# Mutational analysis of a minibinder against a bacterial STAS domain-containing protein

The target was a bacterial STAS domain-containing protein, possibly represented here by a single domain. Its binding site was mostly helical and combined leucine-rich surfaces with polar side chains and a short loop.

Target sequence: MAIIECQPDLDIAAAATLHRQLLDALQTQQPLEIDGRAVRKIHTAVLQLFLSLMNEAKARAVPVHWRNPSPALLEGARLLGLAEPLGLEPDAGSR

Starting sequence of the 77-residue minibinder: SEDEKIRELFKGRIKAFPKFPAEMLRIAIESFEYMVKNTKNPLVRKIVKKHLEYLLKHVKLSEELKKKAKSTIKELN

Modelled complex:
């Protein structure tokens, strides 16, 4: 299990470092868990990196799951129409 | 308002494009295409159009990415 603990401010300045971190985790071919508990602020640049991760993980058959997505993360995904592909849909019949 | 929250999500993104490596530019364009196909929000669609137009005019893109950006803009009117 590879675990990524998100920083509170996932802004443009964080994007390049996060991108490298996600790529490194994906290279392990192990199931990936992204802990969103601390996220207070998120930018489209980061949401798009997560979207790219989900697509690449699917292509490689690597499971990716969120742990404790924060309200800011969920709201950003919802506002941009990315909740479903990011696996961040509201709990509408599941957990 | 939701409009203000949406604008905040995109704040400063255009200014950052010239500093992005090619892989992150690809991610941005492919993600914009996905967003256009999956949201009807007029503000999101307007902002995405402006970002794609900026990329086409001011950033070096592969022919594949240019085609994708132009196709996406066409869908936005």
């Amino acid at each position: 299990m590879a675990i990524i603990e998100c920083q509170p401010d996932l802004d443009i300045a964080a994007a390049a470092t996060l991108h490298r971190q996600l790529l490194d985790a994906l290279q392990t071919q192990q199931p990936l868990e992204i802990d969103g508990r601390a996220v207070r602020k998120i930018h489209t640049a980061v949401l798009q990196l997560f979207l790219s991760l989900m697509n690449e993980a699917k292509a490689r058959a690597v499971p990716v799951h969120w742990r404790n997505p924060s309200p800011a993360l969920l709201e950003g995904a919802r506002l941009l129409g990315l909740a479903e592909p990011l696996g961040l849909e509201p709990d509408a019949g599941s957990r | 308002s939701e409009d203000e929250k949406i604008r905040e999500l995109f704040k400063g993104r255009i200014k950052a494009f010239p500093k992005f490596p090619a892989e992150m530019l690809r991610i941005a364009i492919e993600s914009f295409e996905y967003m256009v196909k999956n949201t009807k929000n007029p503000l999101v669609r307007k902002i995405v159009k402006k970002h794609l137009e900026y990329l086409l005019k001011h950033v070096k893109l592969s022919e594949e990415l240019k085609k994708k950006a132009k196709s996406t803009i066409k869908e936005l009117n």

Binder helix 1 lay against target Leu79 and Leu80 and the stretch from Ile42 to Thr44. Helix 2 reached target Ile12, His43 and Ala45, while helix 3 ran from target His19 past Gln48 to Leu82. All structures, and every gain, loss or retention of binding, were computed rather than measured. Each mutant was made from and compared with the working design, the best-ranked sequence up to that point.

## Contacts around target Leu79, Ile12 and His19

The I6Q mutation replaced binder Ile6, which rested against target Leu79 from helix 1. It was predicted to weaken binding and was not retained. Gln6 still touched Leu79 and added a hydrogen bond to its backbone. That bond may not have repaid the cost of removing water from an amide held against a leucine.

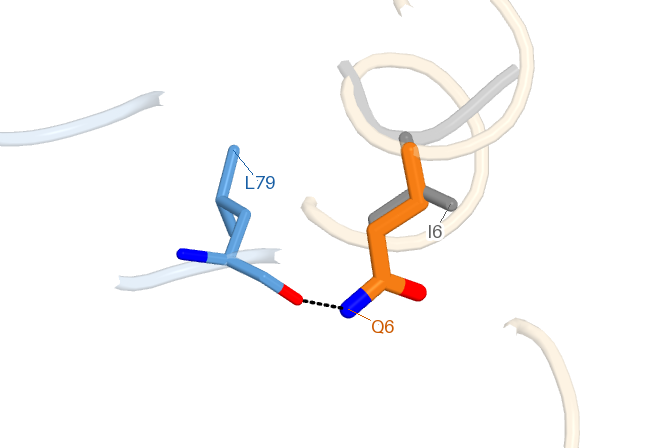
The I6Q mutation beside target Leu79, with the old side chain in gray, the new one in orange and the target residue in blue. Here and below, any dashes link polar atoms that lie close in one sampled model; the description keeps to bonds found in a majority of the models.

In helix 2, A16L enlarged an alanine that contacted target Ile12. The mutant ranked worse. Leu16 found no partner beyond Ile12, and contacts shifted elsewhere: binder Met24 exchanged target Ala15 for Leu49, and binder Glu23 left target His19. The added bulk possibly disturbed the seating of helix 3, although that helix also gained hydrogen bonds.

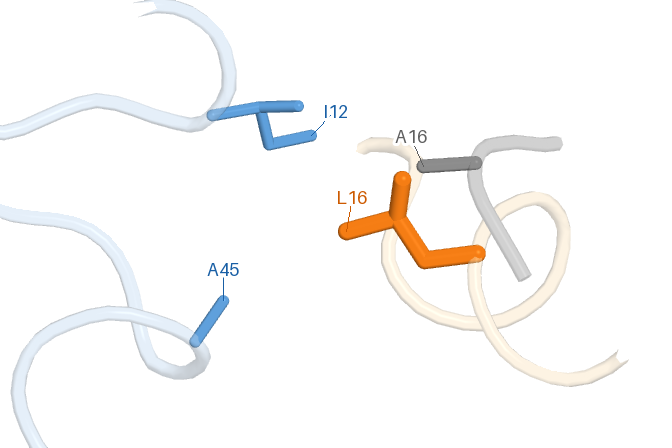
The A16L mutation with target Ile12 and Ala45.

Binder Glu23, in helix 3, lay against target His19 and became isoleucine in E23I. Predicted binding was essentially unchanged, and the glutamate was kept. Ile23 met the same histidine, suggesting that this contact did not depend on a negative charge.

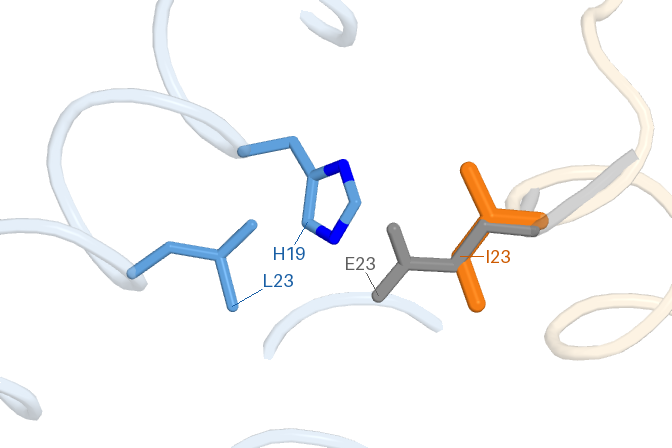
The E23I mutation with target His19 and Leu23.

The I6E mutation placed an acidic side chain where binder Ile6 met target Leu79. This substitution was expected to hurt binding. Glu6 stayed against the leucine, whereas neighboring binder Lys5 lost touch with it. As with glutamine, holding a polar group against a hydrophobic surface was a likely cost.

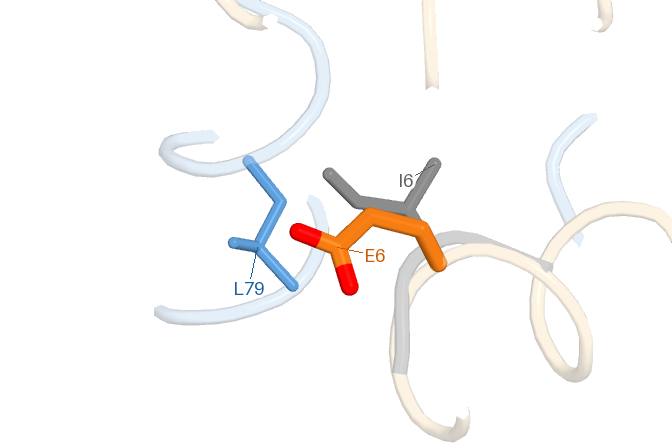
The I6E mutation beside target Leu79.

Binder Lys5 formed a salt bridge with target Glu75 and also touched Leu79. Its replacement in K5Y left the ranking about the same, so the starting sequence remained the working design. Tyr5 lay across target Glu75, Gly76 and Leu79 and hydrogen-bonded to the backbone of Ala72. These interactions may have offset the loss of the salt bridge and of some packing elsewhere.

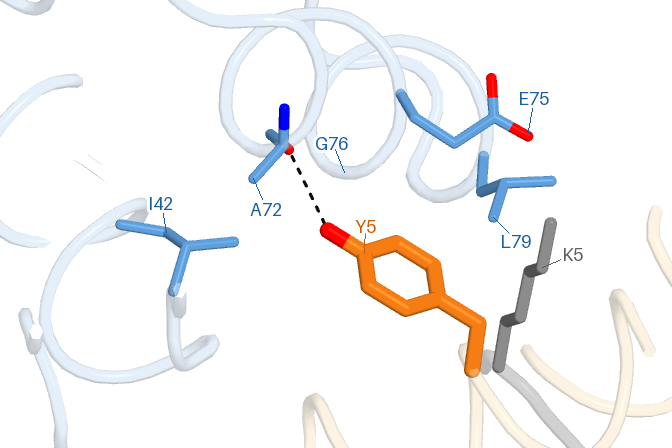
The K5Y mutation with target Ile42, Ala72, Glu75, Gly76 and Leu79.

## Helix 3 near target Leu82 and Gln48

The Y34V mutation shortened a helix 3 residue that contacted target Leu51, Leu82 and Pro85. It was predicted to strengthen binding, and this mutant became the working design. Val34 kept the same partners, while binder Met35, Asn38 and Thr39 reached target Gln48, Gly81 and Leu80, respectively. The smaller side chain probably let this end of the helix settle closer, although contacts with target Ala16 and His19 were lost at the other end.

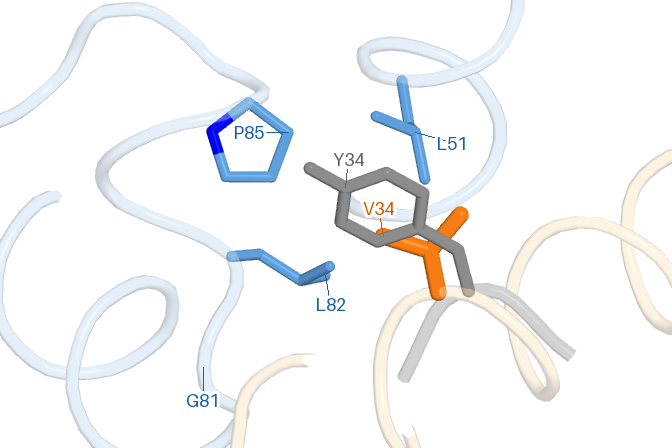
The Y34V mutation with target Leu51, Gly81, Leu82 and Pro85.

One turn along the helix, N38T altered the binder asparagine that now touched target Gly81. The mutant ranked level with the working design and was set aside. Thr38 hydrogen-bonded to the Gly81 backbone, but binder Val34 lost target Leu82 and Pro85. With other contacts returning farther away, the gains and losses appeared to cancel.

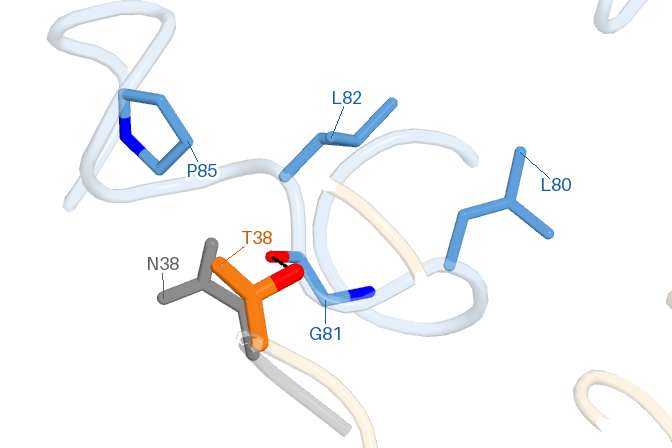
The N38T mutation with target Leu80, Gly81, Leu82 and Pro85.

Binder Ala28, midway along helix 3, only grazed target Gln48. Lengthening it through A28Q produced a mutant that ranked worse. Gln28 pressed against Gln48 and formed a backbone-mediated hydrogen bond with it, and binder Arg13 gained a hydrogen bond to target Thr44. These added contacts did not explain the result, though partial burial of the new amide may have been costly.

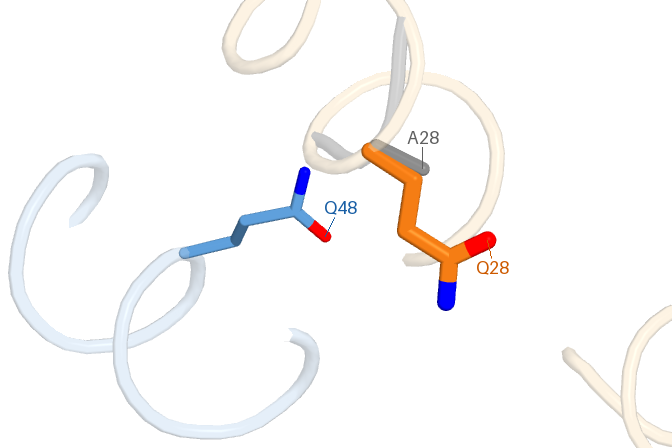
The A28Q mutation beside target Gln48.

## Helix 1 along target Arg78 and Leu79

The E2R mutation reversed the charge of binder Glu2, which paired with target Arg78 and touched Leu79. It was expected neither to help nor to hurt and was not adopted. Arg2 kept the leucine contact without the salt bridge, implying that this ion pair contributed little, as is common for charges exposed to water.

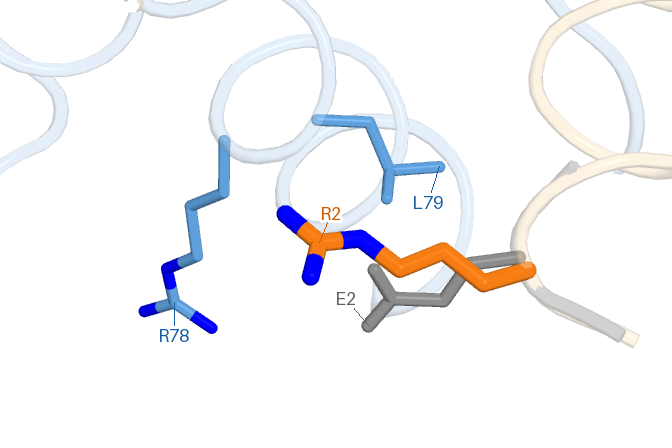
The E2R mutation with target Arg78 and Leu79.

In I6N, a short amide replaced the binder isoleucine lying against target Leu79. The ranking hardly moved, and Ile6 was retained. Asn6 made only glancing contact with target Leu79 and Leu80, so it may have escaped the burial cost suggested for the longer glutamine and glutamate. Those mutants had lacked Y34V, however, so the difference could not be assigned to side-chain length alone.

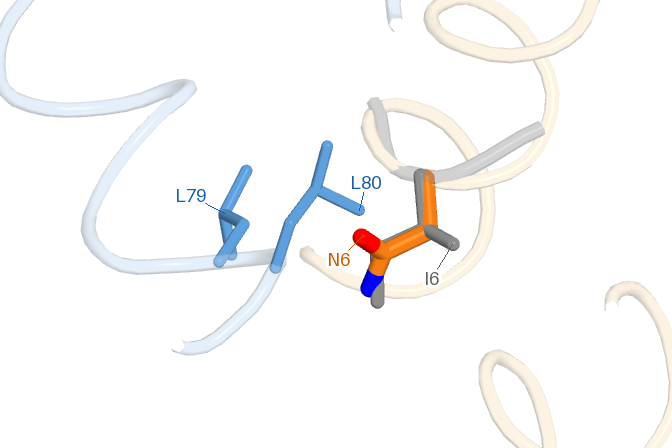
The I6N mutation with target Leu79 and Leu80.

## Helix 3 across target Gln48

Binder Ile27 sat among target His19, Gln48, Leu49 and Ser52, and I27K introduced a positive charge there. Weaker binding was predicted. Lys27 hydrogen-bonded to His19 and still touched Ser52, but no longer reached Gln48 or Leu49. A branched hydrophobic side chain probably filled this recess better than a flexible, charged one.

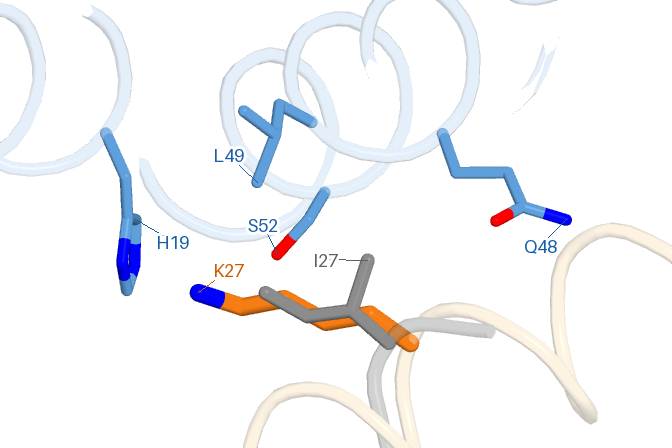
The I27K mutation with target His19, Gln48, Leu49 and Ser52.

The M35Y mutation replaced a binder methionine that contacted target Gln48 and Leu82. It had no clear effect on predicted binding and was not carried forward. Tyr35 kept both partners, reached target Leu51 and Leu80, and hydrogen-bonded to Thr44 and Gln48. Meanwhile, binder Leu9 lost a backbone hydrogen bond to target Thr44, which may have helped cancel those gains.

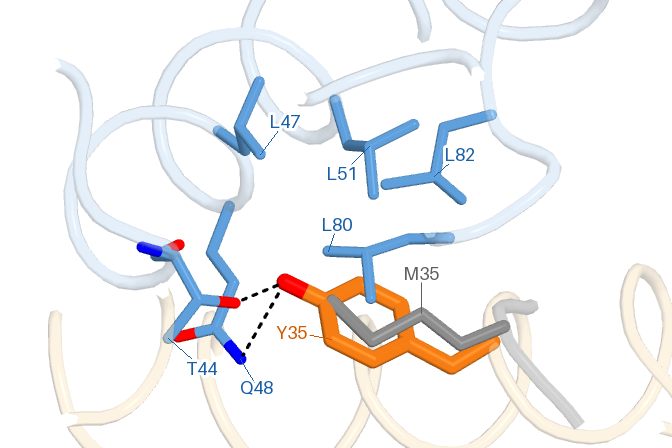
The M35Y mutation with target Thr44, Leu47, Gln48, Leu51, Leu80 and Leu82.

Binder Phe32 made marginal contact with target Gln48, and F32V removed its ring. The mutant ranked about the same, leaving the working design unaltered. Val32 likewise only brushed Gln48, while binder Met35 shifted from target Gln48 to Leu80. The ring therefore seemed to add little to the interface.

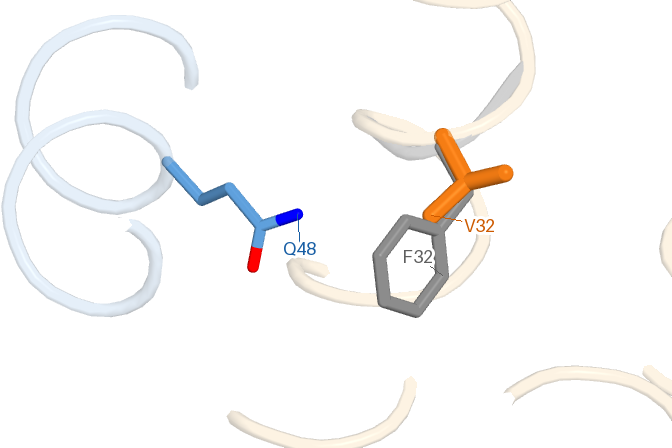
The F32V mutation beside target Gln48.

With A28F, an aromatic ring replaced the binder alanine that scarcely reached target Gln48. The mutation was expected to help binding and joined Y34V in the working design. Phe28 lay against target Ala45, Gln48 and Leu49, with a backbone-mediated hydrogen bond to Gln48. Binder Met24 gained target Ala16 and Leu49, and binder Ser31 hydrogen-bonded to Gln48, although binder Val34 lost target Leu82 and Pro85. Because glutamine had formed a similar backbone bond yet ranked worse, the broader hydrophobic packing was the likelier source of the gain.

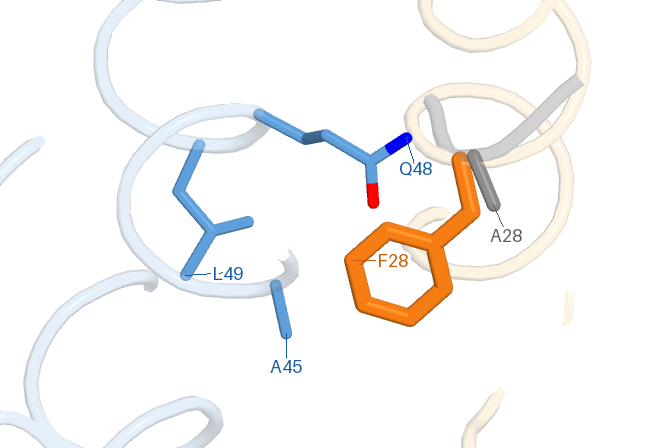
The A28F mutation with target Ala45, Gln48 and Leu49.

## Helices 1 and 2 near target Leu79, Lys41 and His43

The E2V mutation removed the charge of binder Glu2, which in the current model touched only target Leu79. Binding was predicted to stay much the same, and the mutation was not kept. Val2 barely reached the leucine. Together with E2R, this suggested that the position needed neither a particular charge nor close packing.

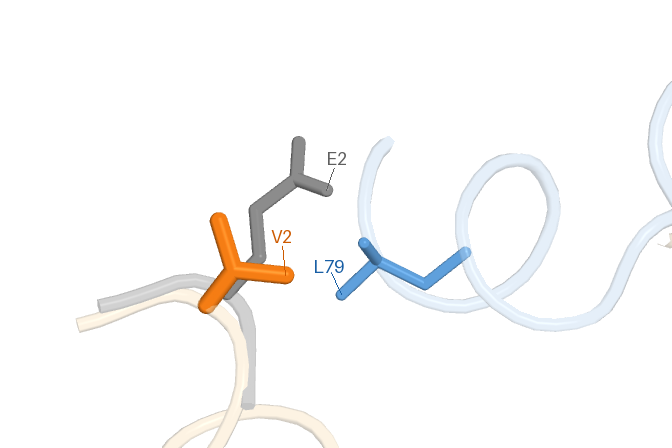
The E2V mutation beside target Leu79.

Binder Glu8, in helix 1, formed a salt bridge with target loop residue Lys41 and became tyrosine in E8Y. The two sequences ranked alike, so the glutamate stayed. Tyr8 rested against Lys41, and contact between the ring and the lysine chain plausibly substituted for the ion pair.

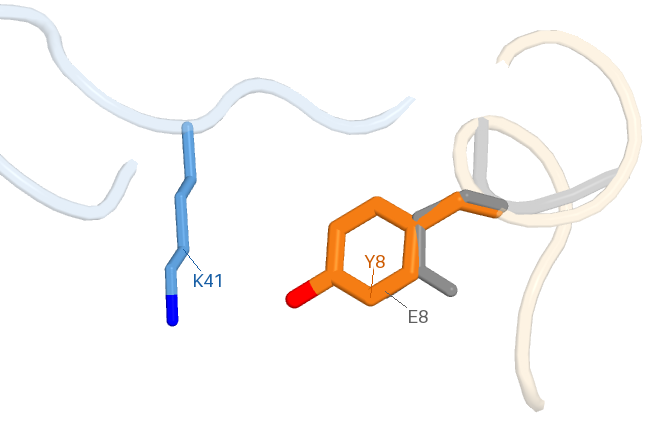
The E8Y mutation beside target Lys41.

In helix 2, R13Q replaced an arginine that touched target His43 and Ala45 and hydrogen-bonded to Gln48. The mutant ranked better and became the working design. Gln13 preserved the His43 contact and the Gln48 hydrogen bond but gave up Ala45, and binder Phe28 lost target Leu49. The contacts alone did not account for the improvement; a shorter, neutral side chain may have supplied the hydrogen bond at a lower desolvation cost.

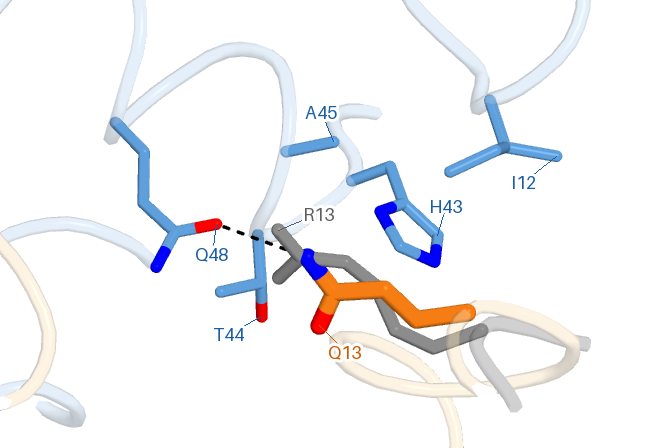
The R13Q mutation with target Ile12, His43, Thr44, Ala45 and Gln48.

## The complete interface

The best design overall, R13Q/A28F/Y34V, ranked far better than the starting sequence, and its interface was predicted with confidence.

Final sequence: SEDEKIRELFKGQIKAFPKFPAEMLRIFIESFEVMVKNTKNPLVRKIVKKHLEYLLKHVKLSEELKKKAKSTIKELN

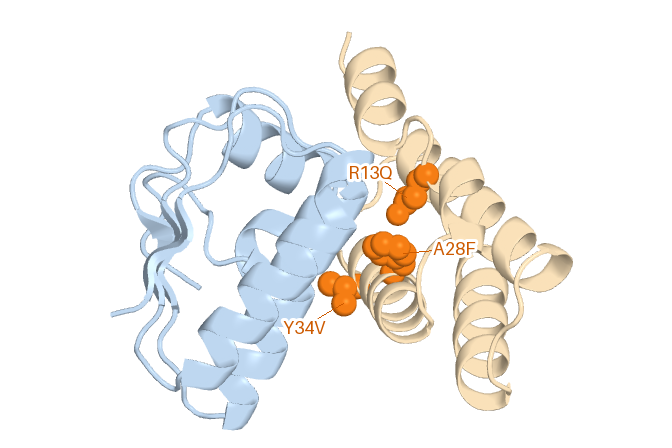
The final complex, with the target in pale blue, the binder in pale orange and the R13Q/A28F/Y34V side chains as orange spheres.

The predictions favored a binder that surrounded target Gln48 with hydrophobic packing and neutral hydrogen-bonding partners. On the binder, this meant a branched hydrophobic residue at position 27, an aromatic ring at 28, glutamine over arginine at 13 and compact valine over tyrosine at 34. Binder Leu9 and Phe10 against target Leu80, Met24 near target His19 and Ser31 at target Gln48 also formed part of the modelled interface, although they were never varied.

Binder positions 2, 5, 8, 23, 32, 35 and 38 tolerated the substitutions tested, and none of the salt bridges appeared individually necessary. Extra hydrogen bonds were not in themselves a sign of stronger predicted binding. The predictions favored keeping alanine over leucine at binder position 16, and avoiding long polar or charged side chains where the binder pressed against the target: glutamine or glutamate at 6, lysine at 27 and glutamine at 28.